# Minibinder mutations against a Veillonella nucleotidyltransferase domain protein

The target was the polymerase beta nucleotidyltransferase domain-containing protein from Veillonella.

Target sequence: MVKFNTSQKEITLEEIQNITTPLFKKYGFKSAYLFGYYASNTTIIDIDIEFMVEDSDKTEELDMLDWYDMIDDFEHTLQLPCQITDIDILKSDNHNYLKKKYYDKSILIYKEN

Starting binder: MAKKKLTAKEVRDWVFDFFADRVNNGGDVPTESDLPELREDAEEYDVNVDDFIKAFKLARRLYLR

Predicted structure:
């Protein structure tokens, strides 16, 4: 496992994917997408790495303590701050604003077998 | 009454629905001045107020950029 120790670190999409694939599998997510700055390959530093996930029955049952323990696990492993939210938000008819904003800027980085 | 325990997904769904309702009805993206409204409902649940604030900040970041 590679740990990044940086205050101004550039990280590649391949590195993010390699580091996070075992984590998404460990927690049992069905899929994960990278979005925002890191998906668009822009150089805006100080932005959290932003993932959107497809939940499983297992991950839907996490309470808030478990969820933020998981976020800490991701951040410790990546050595970078990150955020995780649900891809289902982008699929909701009520969330067309976010869908238009983010749909074309998401990159699939993990899918369970 | 006994507090209902929320899952992490239910908290996220609640916060994002709050934002969507505001924006769908032509309102501005929620700001810190809207936190008291959201926090009032959180006291009915077995969830830390700081967890709602974290979800609120995430939703706001996504709506703004």
């Amino acid at each position: 496992m590679v740990k990044f120790n940086t205050s101004q670190k550039e990280i590649t999409l391949e590195e993010i994917q390699n580091i996070t694939t075992p984590l998404f599998k460990k927690y049992g997510f069905k899929s994960a997408y990278l979005f925002g700055y890191y998906a668009s390959n822009t150089t805006i530093i100080d932005i959290d790495i932003e993932f959107m996930v497809e939940d499983s029955d297992k991950t839907e049952e996490l309470d808030m303590l478990d969820w933020y323990d998981m976020i800490d696990d991701f951040e410790h492993t990546l050595q970078l701050p990150c955020q995780i939210t649900d891809i289902d938000i982008l699929k909701s008819d009520n969330h067309n604003y976010l869908k238009k904003k983010y749909y074309d800027k998401s990159i699939l980085i993990y899918k369970e077998n | 009454m006994a507090k209902k325990k929320l899952t992490a997904k239910e908290v996220r769904d609640w916060v994002f629905d709050f934002f969507a309702d505001r924006v769908n009805n032509g309102g501005d993206v929620p700001t810190e001045s809207d936190l008291p409204e959201l926090r009032e409902d959180a006291e009915e649940y077995d969830v830390n107020v700081d967890d709602f604030i974290k979800a609120f900040k995430l939703a706001r970041r996504l709506y703004l950029r």

All structures and effects on binding described here were computed, and none was tested by experiment.

## Asparagine in place of Lys5, tyrosine in place of Ala8

With asparagine at loop position 5 and tyrosine at position 8 in helix 1, the binder was predicted to bind far worse than the starting design. Lys5 had only grazed target Asp63, whereas Ala8 had nestled against target Met64 and Trp67, with a backbone-to-backbone hydrogen bond to Leu62. The variant could not be placed reliably. A bulky ring may have prevented that close approach, though neither mutation was tried alone.

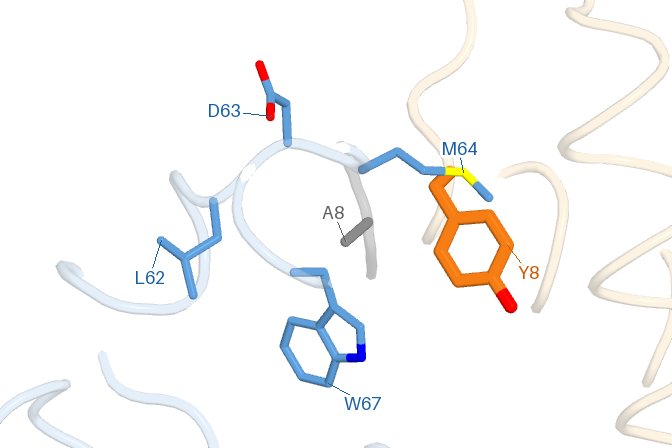
Tyrosine in place of Ala8, with the old side chain gray, the new one orange, and target Leu62, Asp63, Met64 and Trp67 blue. Only one of the repeated predictions is pictured each time, with dashes for its possible hydrogen bonds; the text follows the consensus of the predictions, so the two can differ.

## Tryptophan in place of Phe16, glycine in place of Asp17

The calculation strongly disfavored tryptophan and glycine at these helix 1 positions. Phe16 had rested against target Ile89 and Leu98, and Asp17 had brushed target His95. No dependable bound arrangement emerged. Tryptophan may have been too large for the hydrophobic patch, or glycine may have destabilized the helix.

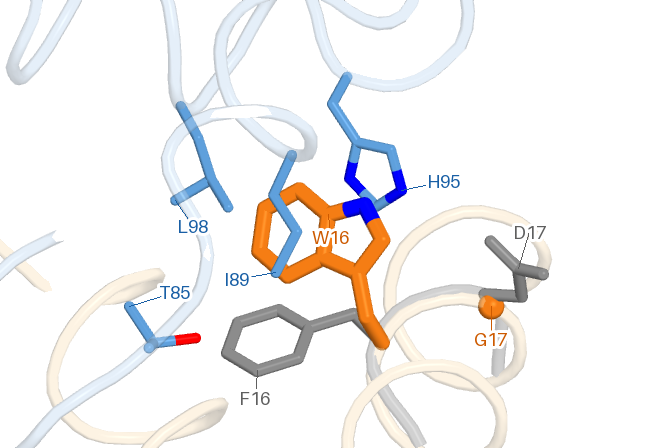
Tryptophan and glycine in place of Phe16 and Asp17, overlaid on the earlier pose beside target Thr85, Ile89, His95 and Leu98.

## Asparagine in place of Lys9, glutamine in place of Leu64

Asparagine at position 9 in helix 1, paired with glutamine at 64 in helix 3, came out far behind in the prediction. Lys9 had lain against target Glu60 and formed salt bridges with Asp86 and Asp88, while Leu64 had scarcely reached target Lys101. The variant's placement was uncertain, but losing a positive charge beside that acidic cluster was a plausible cause.

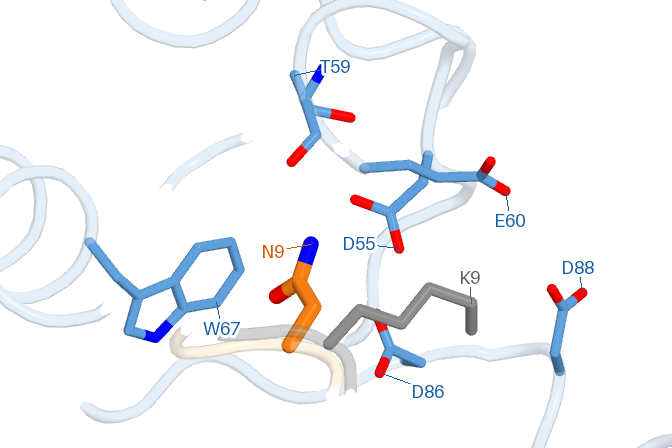
Asparagine in place of Lys9, overlaid on the earlier pose near target Asp55, Glu60, Asp86 and Asp88.

## Valine in place of Ala55

A variant with valine at position 55 in helix 3 was predicted to bind better, and it replaced the starting binder as the best design so far. Alanine had lightly touched target Tyr68, and valine also reached Met64, just as lightly. The extra carbons may have filled a little hydrophobic space, although such faint contacts offered only a partial explanation.

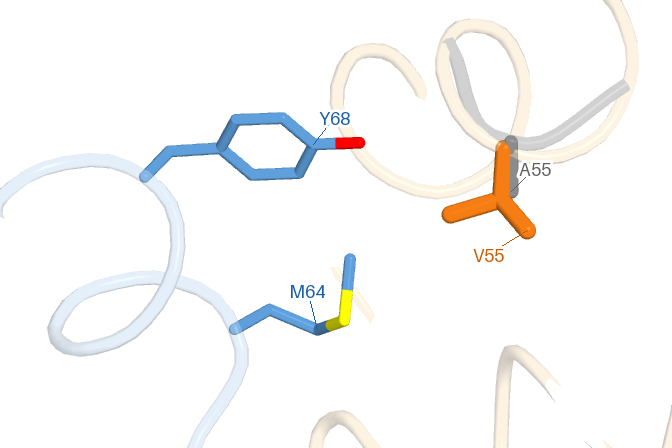
Valine in place of Ala55, beside target Met64 and Tyr68.

## Threonine in place of Arg12

Threonine at position 12 in helix 1 left the prediction about level and was not kept. Arginine had formed salt bridges with target Asp55 and Asp86 and leaned on Trp67, whereas threonine met Ile89. Elsewhere, binder Ala20 and Asn24 gained contacts with target Asn94, and binder Val55 settled against target Met64. These gains may have offset the lost charge pairing.

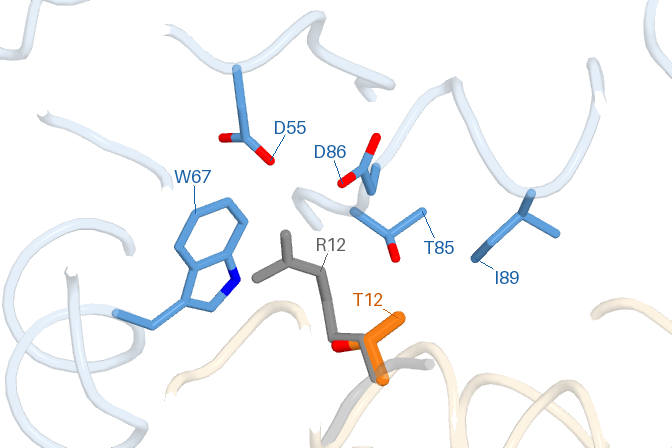
Threonine in place of Arg12, with target Asp55, Trp67, Asp86 and Ile89.

## Arginine in place of Lys9

The calculation had no clear preference for arginine at position 9, so lysine stayed. In the model of the best design so far, Lys9 simply rested against target Glu60. Arginine kept that contact and added salt bridges to target Asp55, Asp86 and Asp88. The acidic patch appeared to accept either positive side chain, with no predicted reward for the extra pairing.

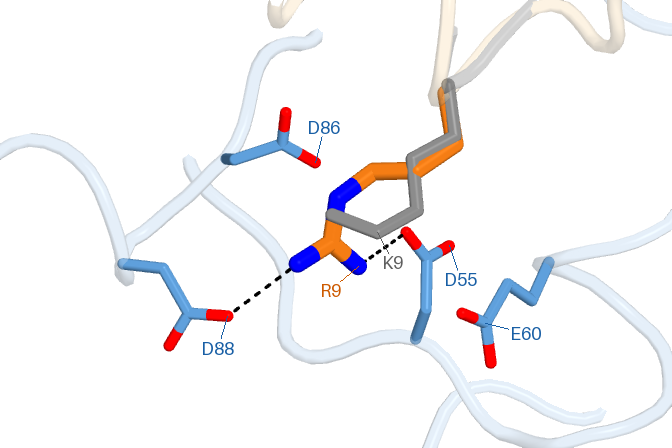
Arginine in place of Lys9, among target Asp55, Glu60, Asp86 and Asp88.

## Histidine in place of Leu58, isoleucine in place of Arg65

Histidine at position 58 in helix 3 and isoleucine at the C-terminus together came out ahead in the prediction, and both were carried forward. His58 preserved leucine's packing against target Gln83 and added a hydrogen bond to Glu50. Position 65 exchanged a salt bridge with target Glu50 for a backbone hydrogen bond to Lys101. Histidine plausibly suited its polar neighbors better than leucine, but the gain could not be assigned to either mutation.

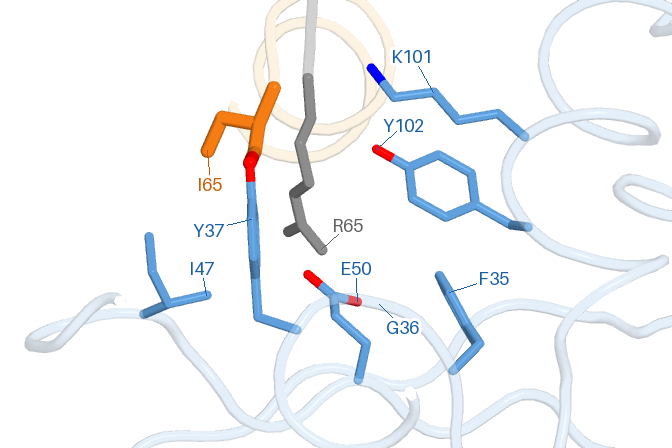
Isoleucine in place of Arg65, near target Ile47, Glu50, Lys101 and Tyr102.

## Glutamate in place of His58, phenylalanine in place of Leu62

The variant with glutamate at 58 and phenylalanine at 62, both in helix 3, was predicted to bind worse. Glu58 stayed against target Gln83 but hydrogen-bonded to Tyr68 instead of Glu50, perhaps repelled by the like charge. Phe62 retained contact with target Glu50 and a backbone hydrogen bond to Tyr102, while trading packing against Phe35 and Tyr102 for Met52 and Thr85. Either rearrangement could have been costly.

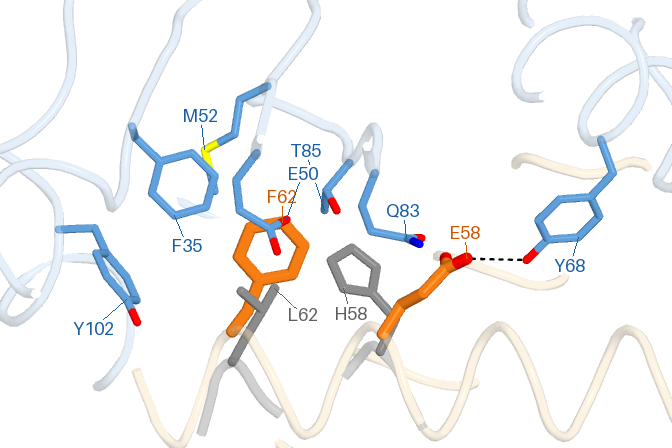
Glutamate and phenylalanine in place of His58 and Leu62, with target Phe35, Glu50, Tyr68, Gln83 and Tyr102.

## Alanine in place of Lys9, asparagine in place of Tyr63

Combining alanine at 9 with asparagine at 63 was heavily disfavored by the calculation. Lys9 had formed a salt bridge with target Asp88 and touched Glu60 and Asp86. Binder Tyr63, in helix 3, had packed against target Tyr97 and Leu98. The variant yielded no trustworthy complex, probably because the shorter side chains gave up both charge pairing and aromatic packing.

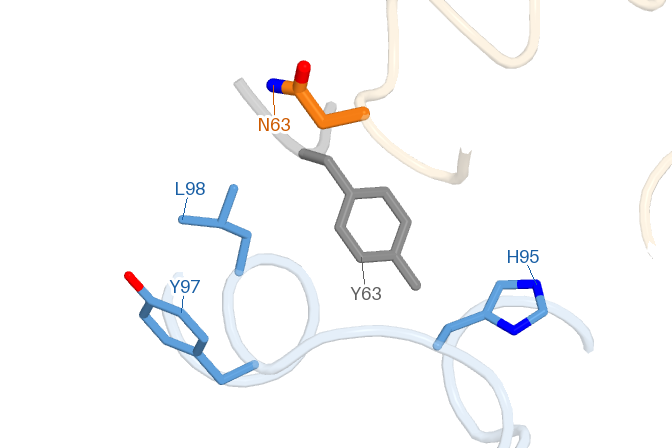
Asparagine in place of Tyr63, beside target His95, Tyr97 and Leu98.

## Tyrosine in place of His58, methionine in place of Ile65

Tyrosine at 58 with methionine at 65 fell behind the best design so far in the prediction. Tyr58 maintained the hydrogen bond to target Glu50 and packed more broadly, across Glu50, Gln83 and Thr85. Met65 lay against target Tyr102 but lacked the backbone hydrogen bond to Lys101. Binder Lys9 also lost its salt bridge to target Asp88, so the added packing may not have repaid the polar losses.

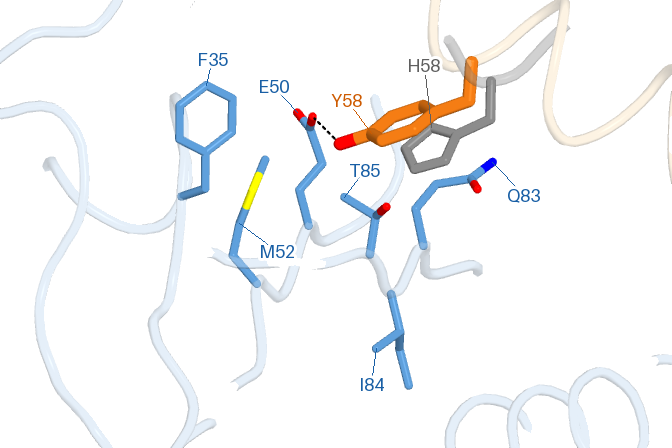
Tyrosine in place of His58, near target Glu50, Gln83 and Thr85.

## Alanine in place of Lys9, lysine in place of His58

With alanine at 9 and lysine at 58, predicted binding was much worse. Alanine could not reproduce Lys9's salt bridge to target Asp88, and the model was too uncertain to show whether Lys58 took over histidine's bond to target Glu50. Every variant lacking a positive charge at 9 had fared very poorly, suggesting that the charge mattered, although each carried another mutation.

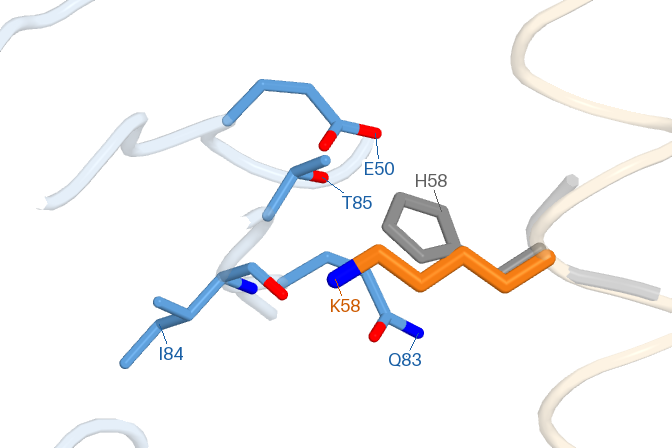
Lysine in place of His58, overlaid on the earlier pose beside target Glu50, Gln83, Ile84 and Thr85.

## Serine in place of Thr7

Serine at position 7, in the loop before helix 1, was disfavored by the calculation. Threonine had packed against target Glu61, while serine only skimmed Glu60, Leu62 and Asp63. Threonine's methyl group may have helped seat the loop. New contacts elsewhere, including binder Val55 against target Tyr68, evidently did not compensate.

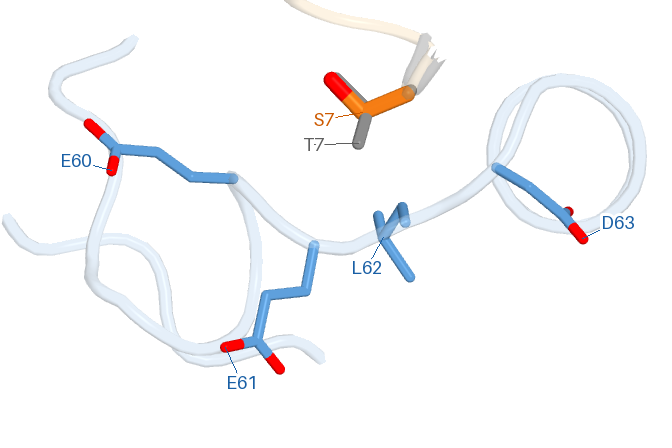
Serine in place of Thr7, alongside target Glu60, Glu61, Leu62 and Asp63.

## Phenylalanine in place of Val55

Phenylalanine at 55 came out far behind in the prediction. Where valine had just reached target Met64 and Tyr68, the ring pressed against both and against Trp67. Salt bridges shifted too, with binder Lys9 moving from target Asp88 to Asp86. The added contacts did not explain the drop, but a site with room for valine may have accommodated phenylalanine only by disturbing the overall fit.

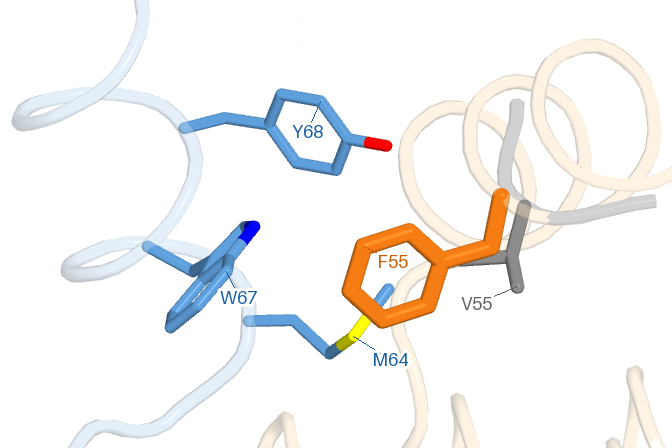
Phenylalanine in place of Val55, with target Met64, Trp67 and Tyr68.

## Valine in place of Phe19

The calculation favored valine at position 19 in helix 1, and this variant became the best design so far. Neither side chain touched the target consistently. However, binder Lys9 gained salt bridges to target Asp55 and Glu60, and binder Asp13 met target Ile89 and no longer sat near the like-charged Asp88. Some contacts disappeared, including binder Lys5's salt bridge to target Asp63. The benefit was presumably indirect, perhaps through a change in how helix 1 sat.

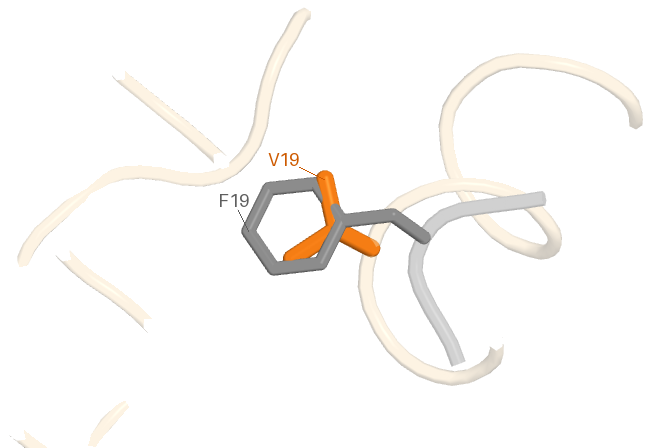
Valine in place of Phe19, with no target residue near enough to be drawn.

## Glutamate in place of Asp13, phenylalanine in place of Arg22

Glutamate at 13 and phenylalanine at 22, both in helix 1, gave a variant predicted to bind worse. Either acid at 13 rested against target Ile89, and neither residue at 22 made lasting contact with the target. The interface contacts left the decline unexplained.

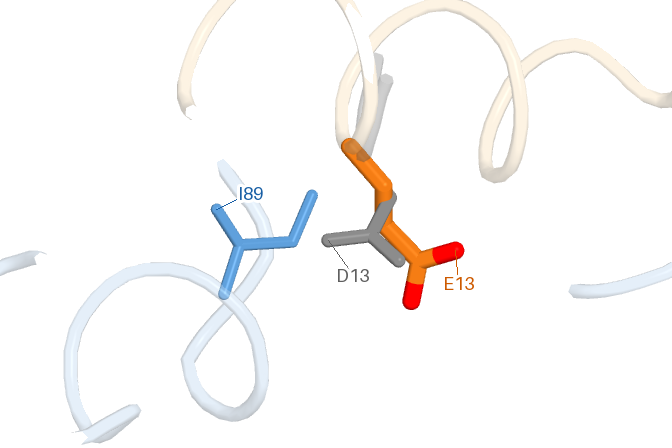
Glutamate in place of Asp13, beside target Ile89.

## Glutamate in place of Asp13, glutamine in place of Ile65

Paired with glutamine at 65, glutamate at 13 came out about even in the prediction, and neither was adopted. Glu13 again met target Ile89. Gln65 held the backbone hydrogen bond to target Lys101 but gave up isoleucine's packing against Ile47, which therefore seemed dispensable. The result also hinted that phenylalanine at 22 had been the liability in the preceding variant.

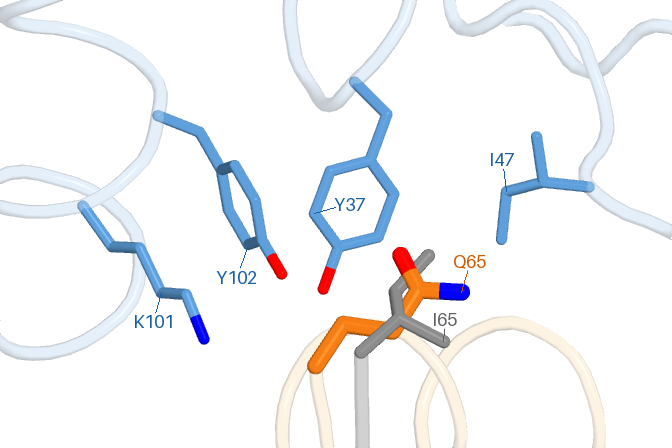
Glutamine in place of Ile65, near target Tyr37, Ile47, Lys101 and Tyr102.

## Threonine in place of Arg12, alongside Val19, His58 and Ile65

In this background, the variant with threonine at 12 was predicted to bind far worse. It again traded packing against target Trp67 and a salt bridge to Asp86 for contact with Ile89. This time binder Lys9 also lost its salt bridge to target Asp55, and there were no new contacts with target Asn94. A mutation that had been neutral earlier thus appeared to depend on compensation from the rest of the binder.

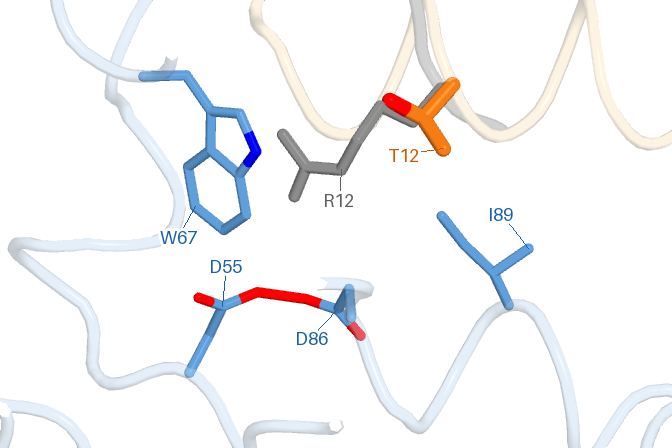
Threonine in place of Arg12, among target Asp55, Trp67, Asp86 and Ile89.

## The best design and what the predictions favored

The best design overall carried valine in place of Phe19, valine in place of Ala55, histidine in place of Leu58 and isoleucine in place of Arg65. It was predicted to bind far better than the starting binder, and its interface was modeled with confidence.

Its sequence: MAKKKLTAKEVRDWVFDFVADRVNNGGDVPTESDLPELREDAEEYDVNVDDFIKVFKHARRLYLI

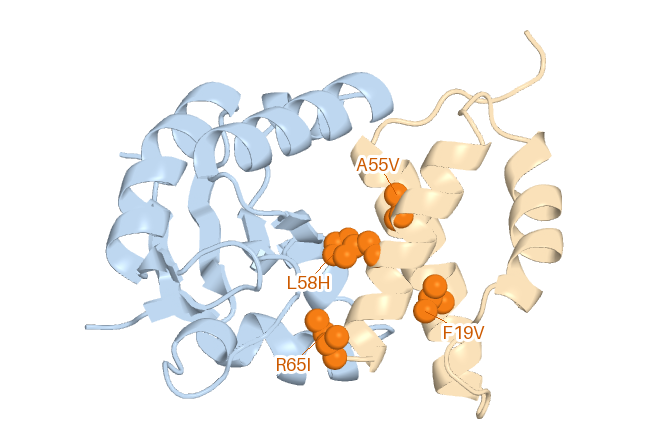
The whole final complex, with the target pale blue, the binder pale orange and side chains that differ from the start as orange spheres.

In and just before binder helix 1, the predictions favored threonine over serine at 7 and supported a small residue at 8, where the backbone bonded to target Leu62. The target's acidic patch of Asp55, Glu60, Asp86 and Asp88 was best met by lysine or arginine at 9 and arginine at 12. Binder Phe16 covered the hydrophobic surface of target Ile89 and Leu98, while the binder's polar Asp17, Asp21 and Asn24 hydrogen-bonded to target Asn94. Away from the interface, valine was preferred to phenylalanine at 19.

Along helix 3, the predictions favored a modest hydrophobic side chain at 55, near target Met64 and Tyr68, and designs with histidine at 58 bonding to target Glu50. Binder Leu62 and Tyr63 supplied hydrophobic packing around target Tyr97, Leu98 and Tyr102, and the binder's C-terminal backbone bonded to target Lys101.

The clearest mutations to avoid, each disfavored alone, were phenylalanine at 55, serine at 7 and, in the best design, threonine at 12. Paired mutations gave less certain warnings against bulk at 8, a neutral residue at 9, a larger ring at 16 or glycine beside it, and loss of the ring at 63.